A methionine on one strand of the target, a nuclear transport factor 2 family protein from Maribacter, offers a nonpolar foothold near a short helix and its adjoining loop. The binder is a 90-residue minibinder. All structures and binding effects described here come from prediction, and none is measured.

Target: MRRLFTTILLVSFLCSFSQTQEEAVKNTVDSFFESFHGRDAKGMQKWIHKDAVLRRTAPNENGIQALRVQNFDDLINGVASIPETTLFEEKLLSYTVQVDGPLAHVWTPYEFWMDNKLHHAGANSIQLFLEDGVWKIIYLVDSRTVEGATD

Starting binder: MSEVEEGIDKALRALEFLPMIAYVESDEDGVPTGTFKDEDGEKATIRASYNPDDDVVEMVFSDNVPDSYKDLAVAVMEKLKGLEVKEVEE

Modelled complex:
Amino acid sequence: MRRLFTTILLVSFLCSFSQTQEEAVKNTVDSFFESFHGRDAKGMQKWIHKDAVLRRTAPNENGIQALRVQNFDDLINGVASIPETTLFEEKLLSYTVQVDGPLAHVWTPYEFWMDNKLHHAGANSIQLFLEDGVWKIIYLVDSRTVEGATD
Amino acid sequence: MSEVEEGIDKALRALEFLPMIAYVESDEDGVPTGTFKDEDGEKATIRASYNPDDDVVEMVFSDNVPDSYKDLAVAVMEKLKGLEVKEVEE
Repeated sequence: MRRLFTTILLVSFLCSFSQTQEEAVKNTVDSFFESFHGRDAKGMQKWIHKDAVLRRTAPNENGIQALRVQNFDDLINGVASIPETTLFEEKLLSYTVQVDGPLAHVWTPYEFWMDNKLHHAGANSIQLFLEDGVWKIIYLVDSRTVEGATD
Repeated sequence: MSEVEEGIDKALRALEFLPMIAYVESDEDGVPTGTFKDEDGEKATIRASYNPDDDVVEMVFSDNVPDSYKDLAVAVMEKLKGLEVKEVEE
């Protein structure tokens, strides 16, 4: 009885300790967006590599998709400046995670809601690097392919 | 980059951040204008003109821009790029 309990506890502990890298990568993405929703500039910075790249694809004035160069400092400080009276949420609809050693990619279709209305949608393409035991975002490109909803 | 060009670039980058903005274009005078669709699918605009004399951004909102979006645009412009904002009627 005791030897069986000891063996079961040890196996359970080892299984719990062996969290997948896919789960760890997803947790970085979720933690970044949790801080995003909380307007938490320091919380967002924690998950961003210092040399991380931010890009956006979106239509130009002629309706033609164009690549925009942005930076994470502007994103982070802009989000932190959003008035508390403005409700917003980036809903991540699903996750496709790929990991190879210290490199990871996450694909997340998203909806952006503002004041309880769907404002736009697209997908995030996110690259991460494992640095000192922490998965950090090194590249984020989002697309904006669905505009405005009336719901 | 000249002081005027820097002010225009700051205004443009702030408009590009705004989550409601679908795209930013500049008019014939180089003034950045952010465009999005309102609840009815109609075009809405936020124009941000850099005034170098006072070092301010003069913002003009189309009639269908909600007040909450105006407040967000002003807050972002002032805090993100350090530019004082003056709302101007068209």

Initially, binder Pro19, Met20 and Tyr69 gather around that methionine, Met114, and its neighbors. Binder Phe17 lies against target Leu75, Gly78 and Val79, while binder Arg13 and Lys81 pair with target Asp74. Each mutant is compared with the incumbent, the best design so far.

Q: In the binder's second helix, Ala75 touches target Pro83, and Leu80 covers target Asp74, Asn77 and Gly78. What do A75S and L80G do?

A: Predicted affinity rises sharply, making this mutant the incumbent. Ser75 keeps the proline contact and hydrogen-bonds to the backbone of target Ser81, while Gly80's backbone also bonds to that serine. A closer, more polar fit may explain the gain, though neither substitution is tested alone.

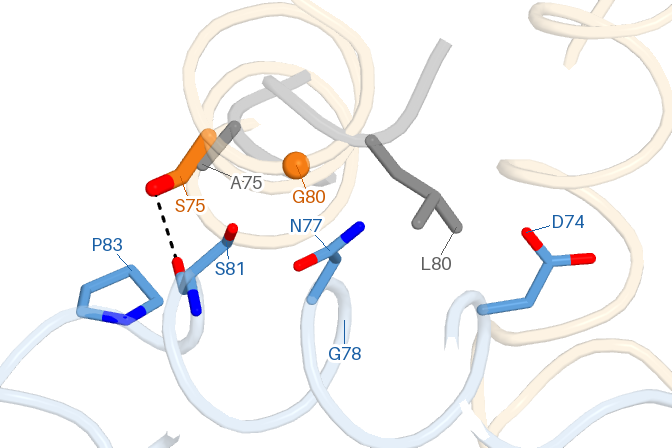
L80G and A75S near target Asp74, Asn77, Gly78, Ser81 and Pro83, with old side chains gray, new ones orange and target residues blue. In every panel, a dashed line is a polar contact in that particular model; the text follows the consensus of the predictions, so the two can differ.

Q: Binder loop residue Pro19 touches target Phe112 and Met114 and makes backbone hydrogen bonds to His119 and Arg144. Binder Glu39 pairs with target Lys117. How does P19R with E39V fare?

A: It is predicted to bind far more weakly and is dropped. No reliable pose emerges, but losing either a rigid, nonpolar proline or a salt bridge could be responsible.

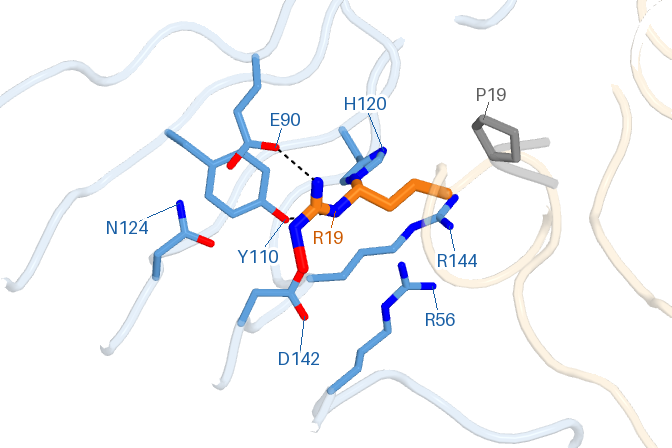
P19R near target Tyr110, His120, Asp142 and Arg144.

Q: Binder Ser75 and Gly80 both hydrogen-bond to target Ser81. What follows from S75V and G80Y?

A: Predicted affinity falls steeply, so the incumbent stays. Val75 touches target Ser81 and Pro83, and Tyr80 covers Asp74, Asn77 and Gly78, hydrogen-bonding to the aspartate. Both bonds to Ser81 vanish, and the added bulk apparently cannot compensate.

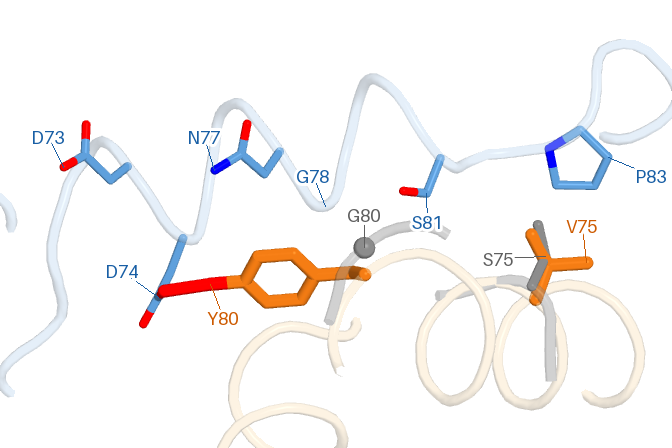
G80Y and S75V beside target Asp74, Asn77, Gly78, Ser81 and Pro83.

Q: Tyr69, in the binder's second helix, rests against target Met114. What does Y69R do?

A: The mutant is predicted to bind more weakly and is set aside. Arg69 forms a salt bridge with target Asp115 but leaves Met114, and binder Phe17 loses target Val79 and Ile82. The charge pair probably fails to repay the lost nonpolar contact.

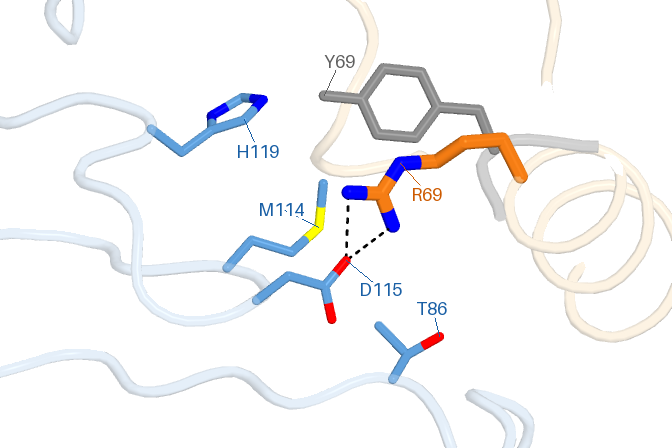
Y69R among target Thr86, Met114, Asp115 and His119.

Q: Glu16, in the binder's first helix, only grazes target Arg56 and Gln70. What about E16L?

A: Predicted affinity falls, and Glu16 stays. Leu16 makes a backbone hydrogen bond to target Gln70, but binder Phe17 loses target Ile82. These polar surroundings may suit glutamate better than leucine.

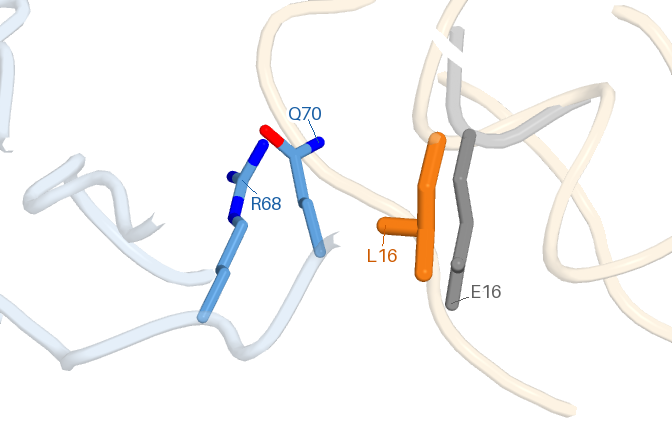
E16L beside target Arg68 and Gln70.

Q: Binder Tyr23, on the first strand, lies against target Asn60 and Glu61, and binder Leu72 meets target Ile82. How do Y23H and L72F affect binding?

A: Much weaker binding is predicted, and both are discarded. Without a dependable pose, crowding by the larger phenylalanine is only a guess.

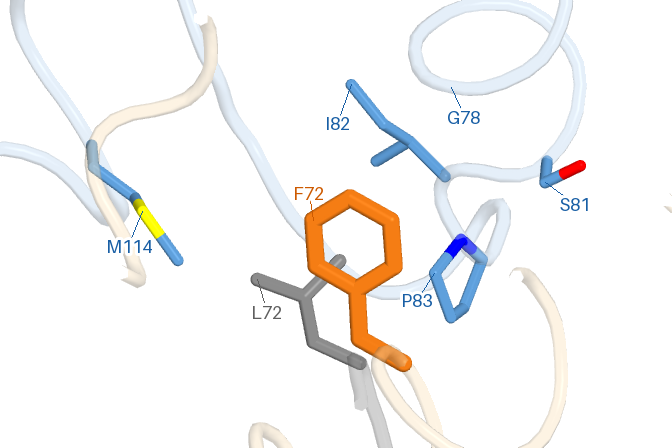
L72F near target Ile82, Pro83 and Met114.

Q: Asp71, in the binder's second helix, scarcely reaches target Pro83. What does D71E change?

A: This mutant is predicted to bind more tightly and becomes the incumbent. Glu71 settles against Pro83, probably because its extra methylene adds reach without changing the charge.

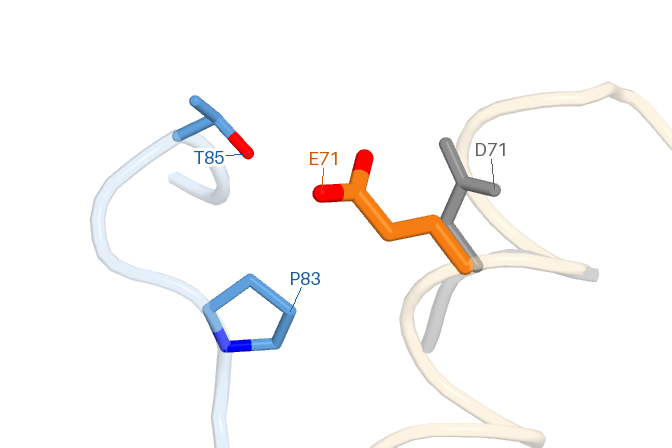
D71E beside target Pro83 and Thr85.

Q: Binder Tyr69 contacts target Met114, while binder Ser75 touches target Pro83 and bonds to the Ser81 backbone. What happens with Y69H and S75D?

A: A large fall in predicted affinity leaves the incumbent in place. No trustworthy pose is available. Histidine offers less nonpolar surface, and aspartate cannot donate serine's hydrogen bond, so either might contribute.

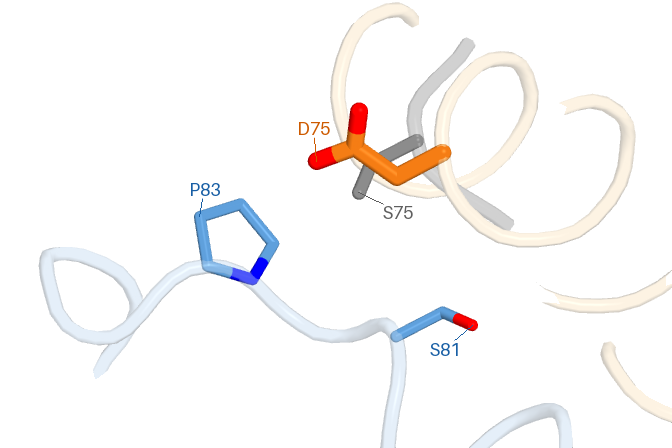
S75D next to target Ser81 and Pro83.

Q: Binder Tyr23 touches target Asn60 and Glu61, and Asp38, on the binder's second strand, brushes target Thr150. What is the effect of Y23F with D38W?

A: The pair is predicted to bind much more weakly and is not kept. The binder shifts, bringing Phe23 to target Pro59 and Trp38 to target Lys117. Binder Arg13 loses its salt bridge and Phe17 loses target Val79 and Ile82, which may account for the cost.

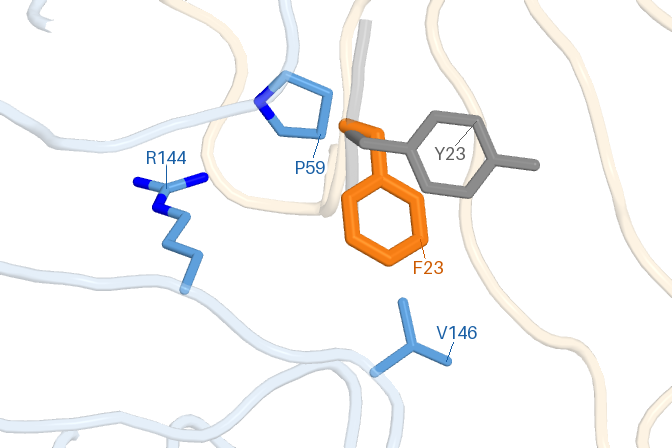
Y23F near target Pro59, Arg144 and Val146, with the old binder laid onto the new pose.

Q: With Glu71 present, binder Tyr69 still rests on target Met114. How does Y69R fare in this background?

A: Predicted affinity falls a long way, and the incumbent holds. Arg69 again trades Met114 for target Asp115, while binder Phe17 and Pro19 shed nonpolar contacts, suggesting a similar poor exchange.

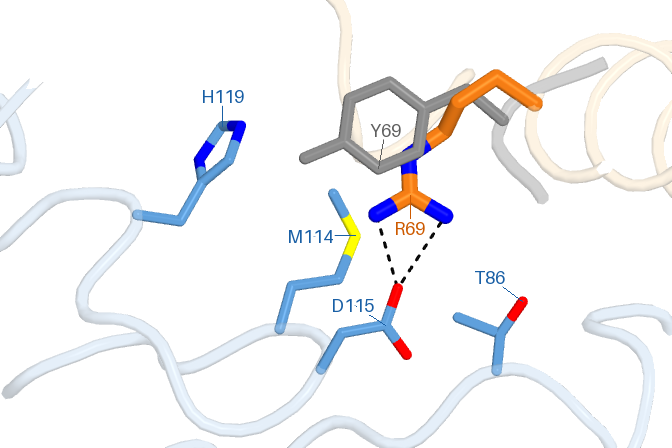
Y69R near target Thr86, Met114, Asp115 and His119.

Q: Binder Tyr69 touches target Met114, and binder Lys81, in the same helix, forms a salt bridge with target Asp74. What do Y69R and K81Y do together?

A: Predicted affinity rises, and both enter the incumbent. Tyr81 lies against Asp74, while Arg69 pairs with target Asp115 and touches Met114 and Asp151. Binder Met20, Phe36 and Lys37 gain contacts with the target's tail, although Gly80 loses its hydrogen bond. Only K81Y separates this mutant from the previous one, so the tyrosine seems to favor a seating that suits Arg69.

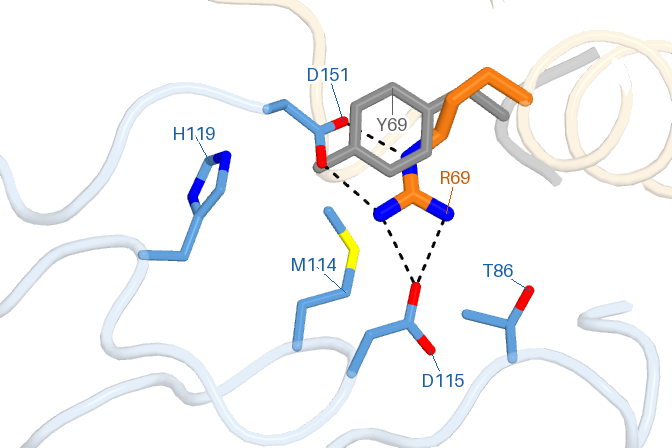
Y69R with target Met114, Asp115, His119 and Asp151.

Q: Binder Leu12, in the first helix, and Arg47, on the third strand, make no lasting target contact. Do L12K and R47E matter?

A: Predicted affinity is essentially unchanged, and neither is adopted. Both new side chains also stay clear of the target, which probably explains the tolerance.

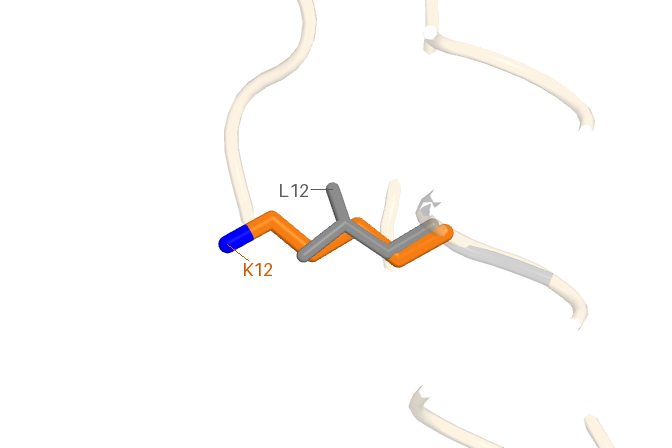
L12K, with no target residue close enough to draw.

Q: Binder Ser75 engages target Ser81 and Pro83, and binder Tyr81 leans on target Asp74. What comes of S75N with Y81S?

A: The mutant is predicted to bind far more weakly and is passed over. Asn75 preserves serine's contacts, but Ser81 of the binder finds no steady partner and the pose moves. Losing the aromatic ring is a plausible cause, though the larger asparagine could also contribute.

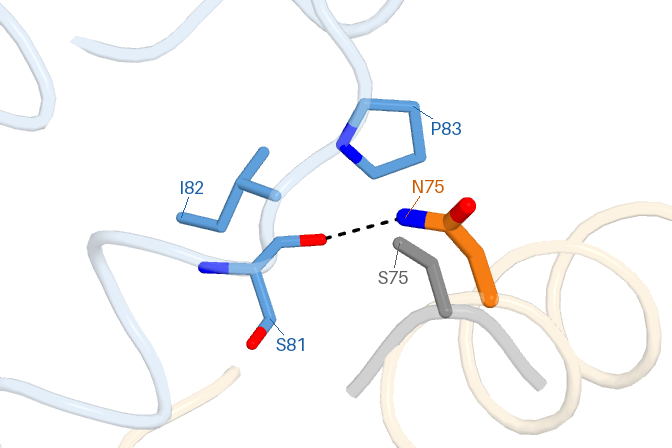
S75N beside target Ser81, Ile82 and Pro83.

Q: Binder Arg69 contacts target Met114, Asp115 and Asp151, and binder Leu72 touches target Ile82. How does R69Y with L72M compare?

A: Predicted affinity falls markedly, so the incumbent stands. Tyr69 retains only Met114, while Met72 leaves Ile82 for target Pro83, Thr86 and Met114. Contacts with the target's tail also disappear, perhaps because Arg69 supported them.

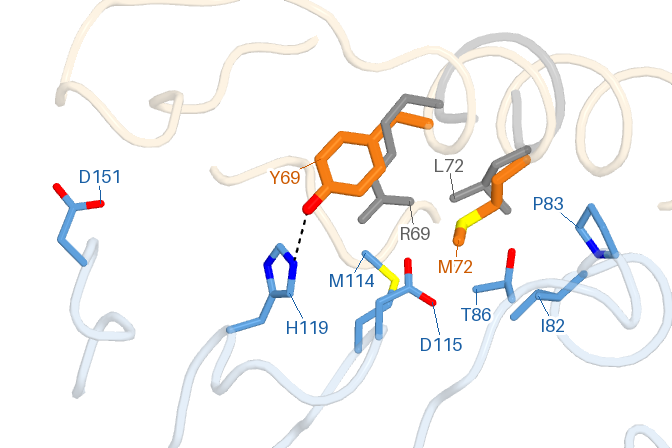
R69Y and L72M around target Ile82, Pro83, Met114, Asp115 and Asp151.

Q: Val4, in the binder's first helix, has no stable target partner. What does V4T do?

A: Predicted affinity holds about level, and valine stays. Threonine is similar in size and likewise sits outside the interface.

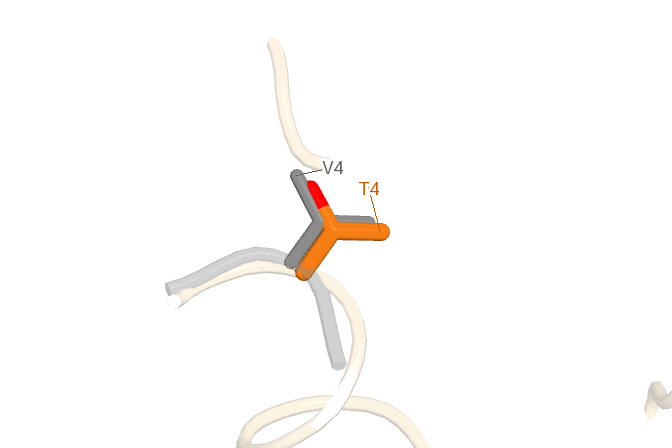
V4T, with no target residue near enough to show.

Q: Binder Asp38 makes a backbone hydrogen bond to target Thr150, while loop residue Asp40 has no regular contact. What results from D38E and D40E?

A: Weaker binding is predicted, and both aspartates remain. Glu38 keeps the bond and Glu40 skims target Asp151, but binder Met20, Phe36 and Lys37 lose their contacts with that residue. Longer acidic side chains may push the acidic tail away.

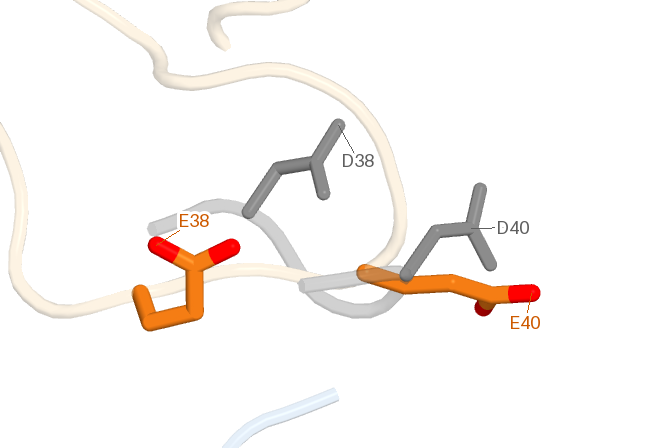
D38E and D40E, with the old binder laid onto the new pose and no target residue close enough to draw.

The best design carries Y69R, D71E, A75S, L80G and K81Y. It has a confidently modelled interface and is predicted to bind far more tightly than the starting binder.

Final binder: MSEVEEGIDKALRALEFLPMIAYVESDEDGVPTGTFKDEDGEKATIRASYNPDDDVVEMVFSDNVPDSRKELAVSVMEKGYGLEVKEVEE

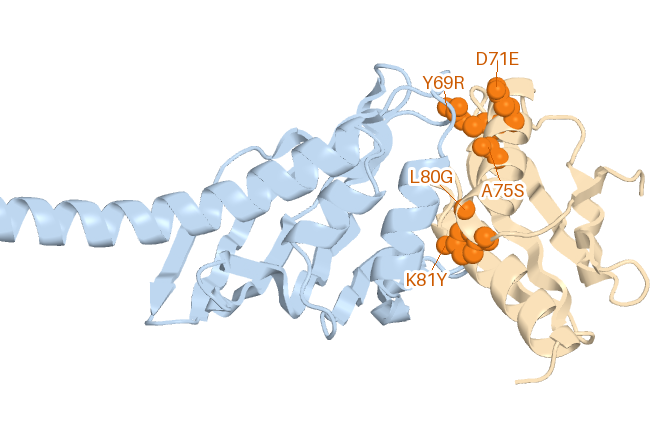
The final complex, with the target pale blue, the binder pale orange and side chains that differ from the start as orange spheres.

The predictions favor a nonpolar center: binder Phe17 against target Leu75, Gly78, Val79 and Ile82, binder Leu72 on Ile82, and binder Pro19 on Phe112 and Met114. Beside target Ser81 and Pro83, they favor a small hydrogen-bond donor at binder position 75, paired with glycine at 80, and glutamate at 71, which reaches Pro83 and Thr85 in the final model. Target Asp74 takes binder Arg13 and Tyr81, and target Asn60 and Glu61 take binder Tyr23. Arginine at 69 links Met114, Asp115 and Asp151, but is favored only alongside Tyr81.

The models argue against leucine at binder position 16, longer acids near the target's tail, and salt bridges bought at the expense of nonpolar contact. Replacing Pro19, Tyr23 or Leu72, or enlarging positions 75 and 80, also looks risky, although that evidence comes entirely from paired substitutions.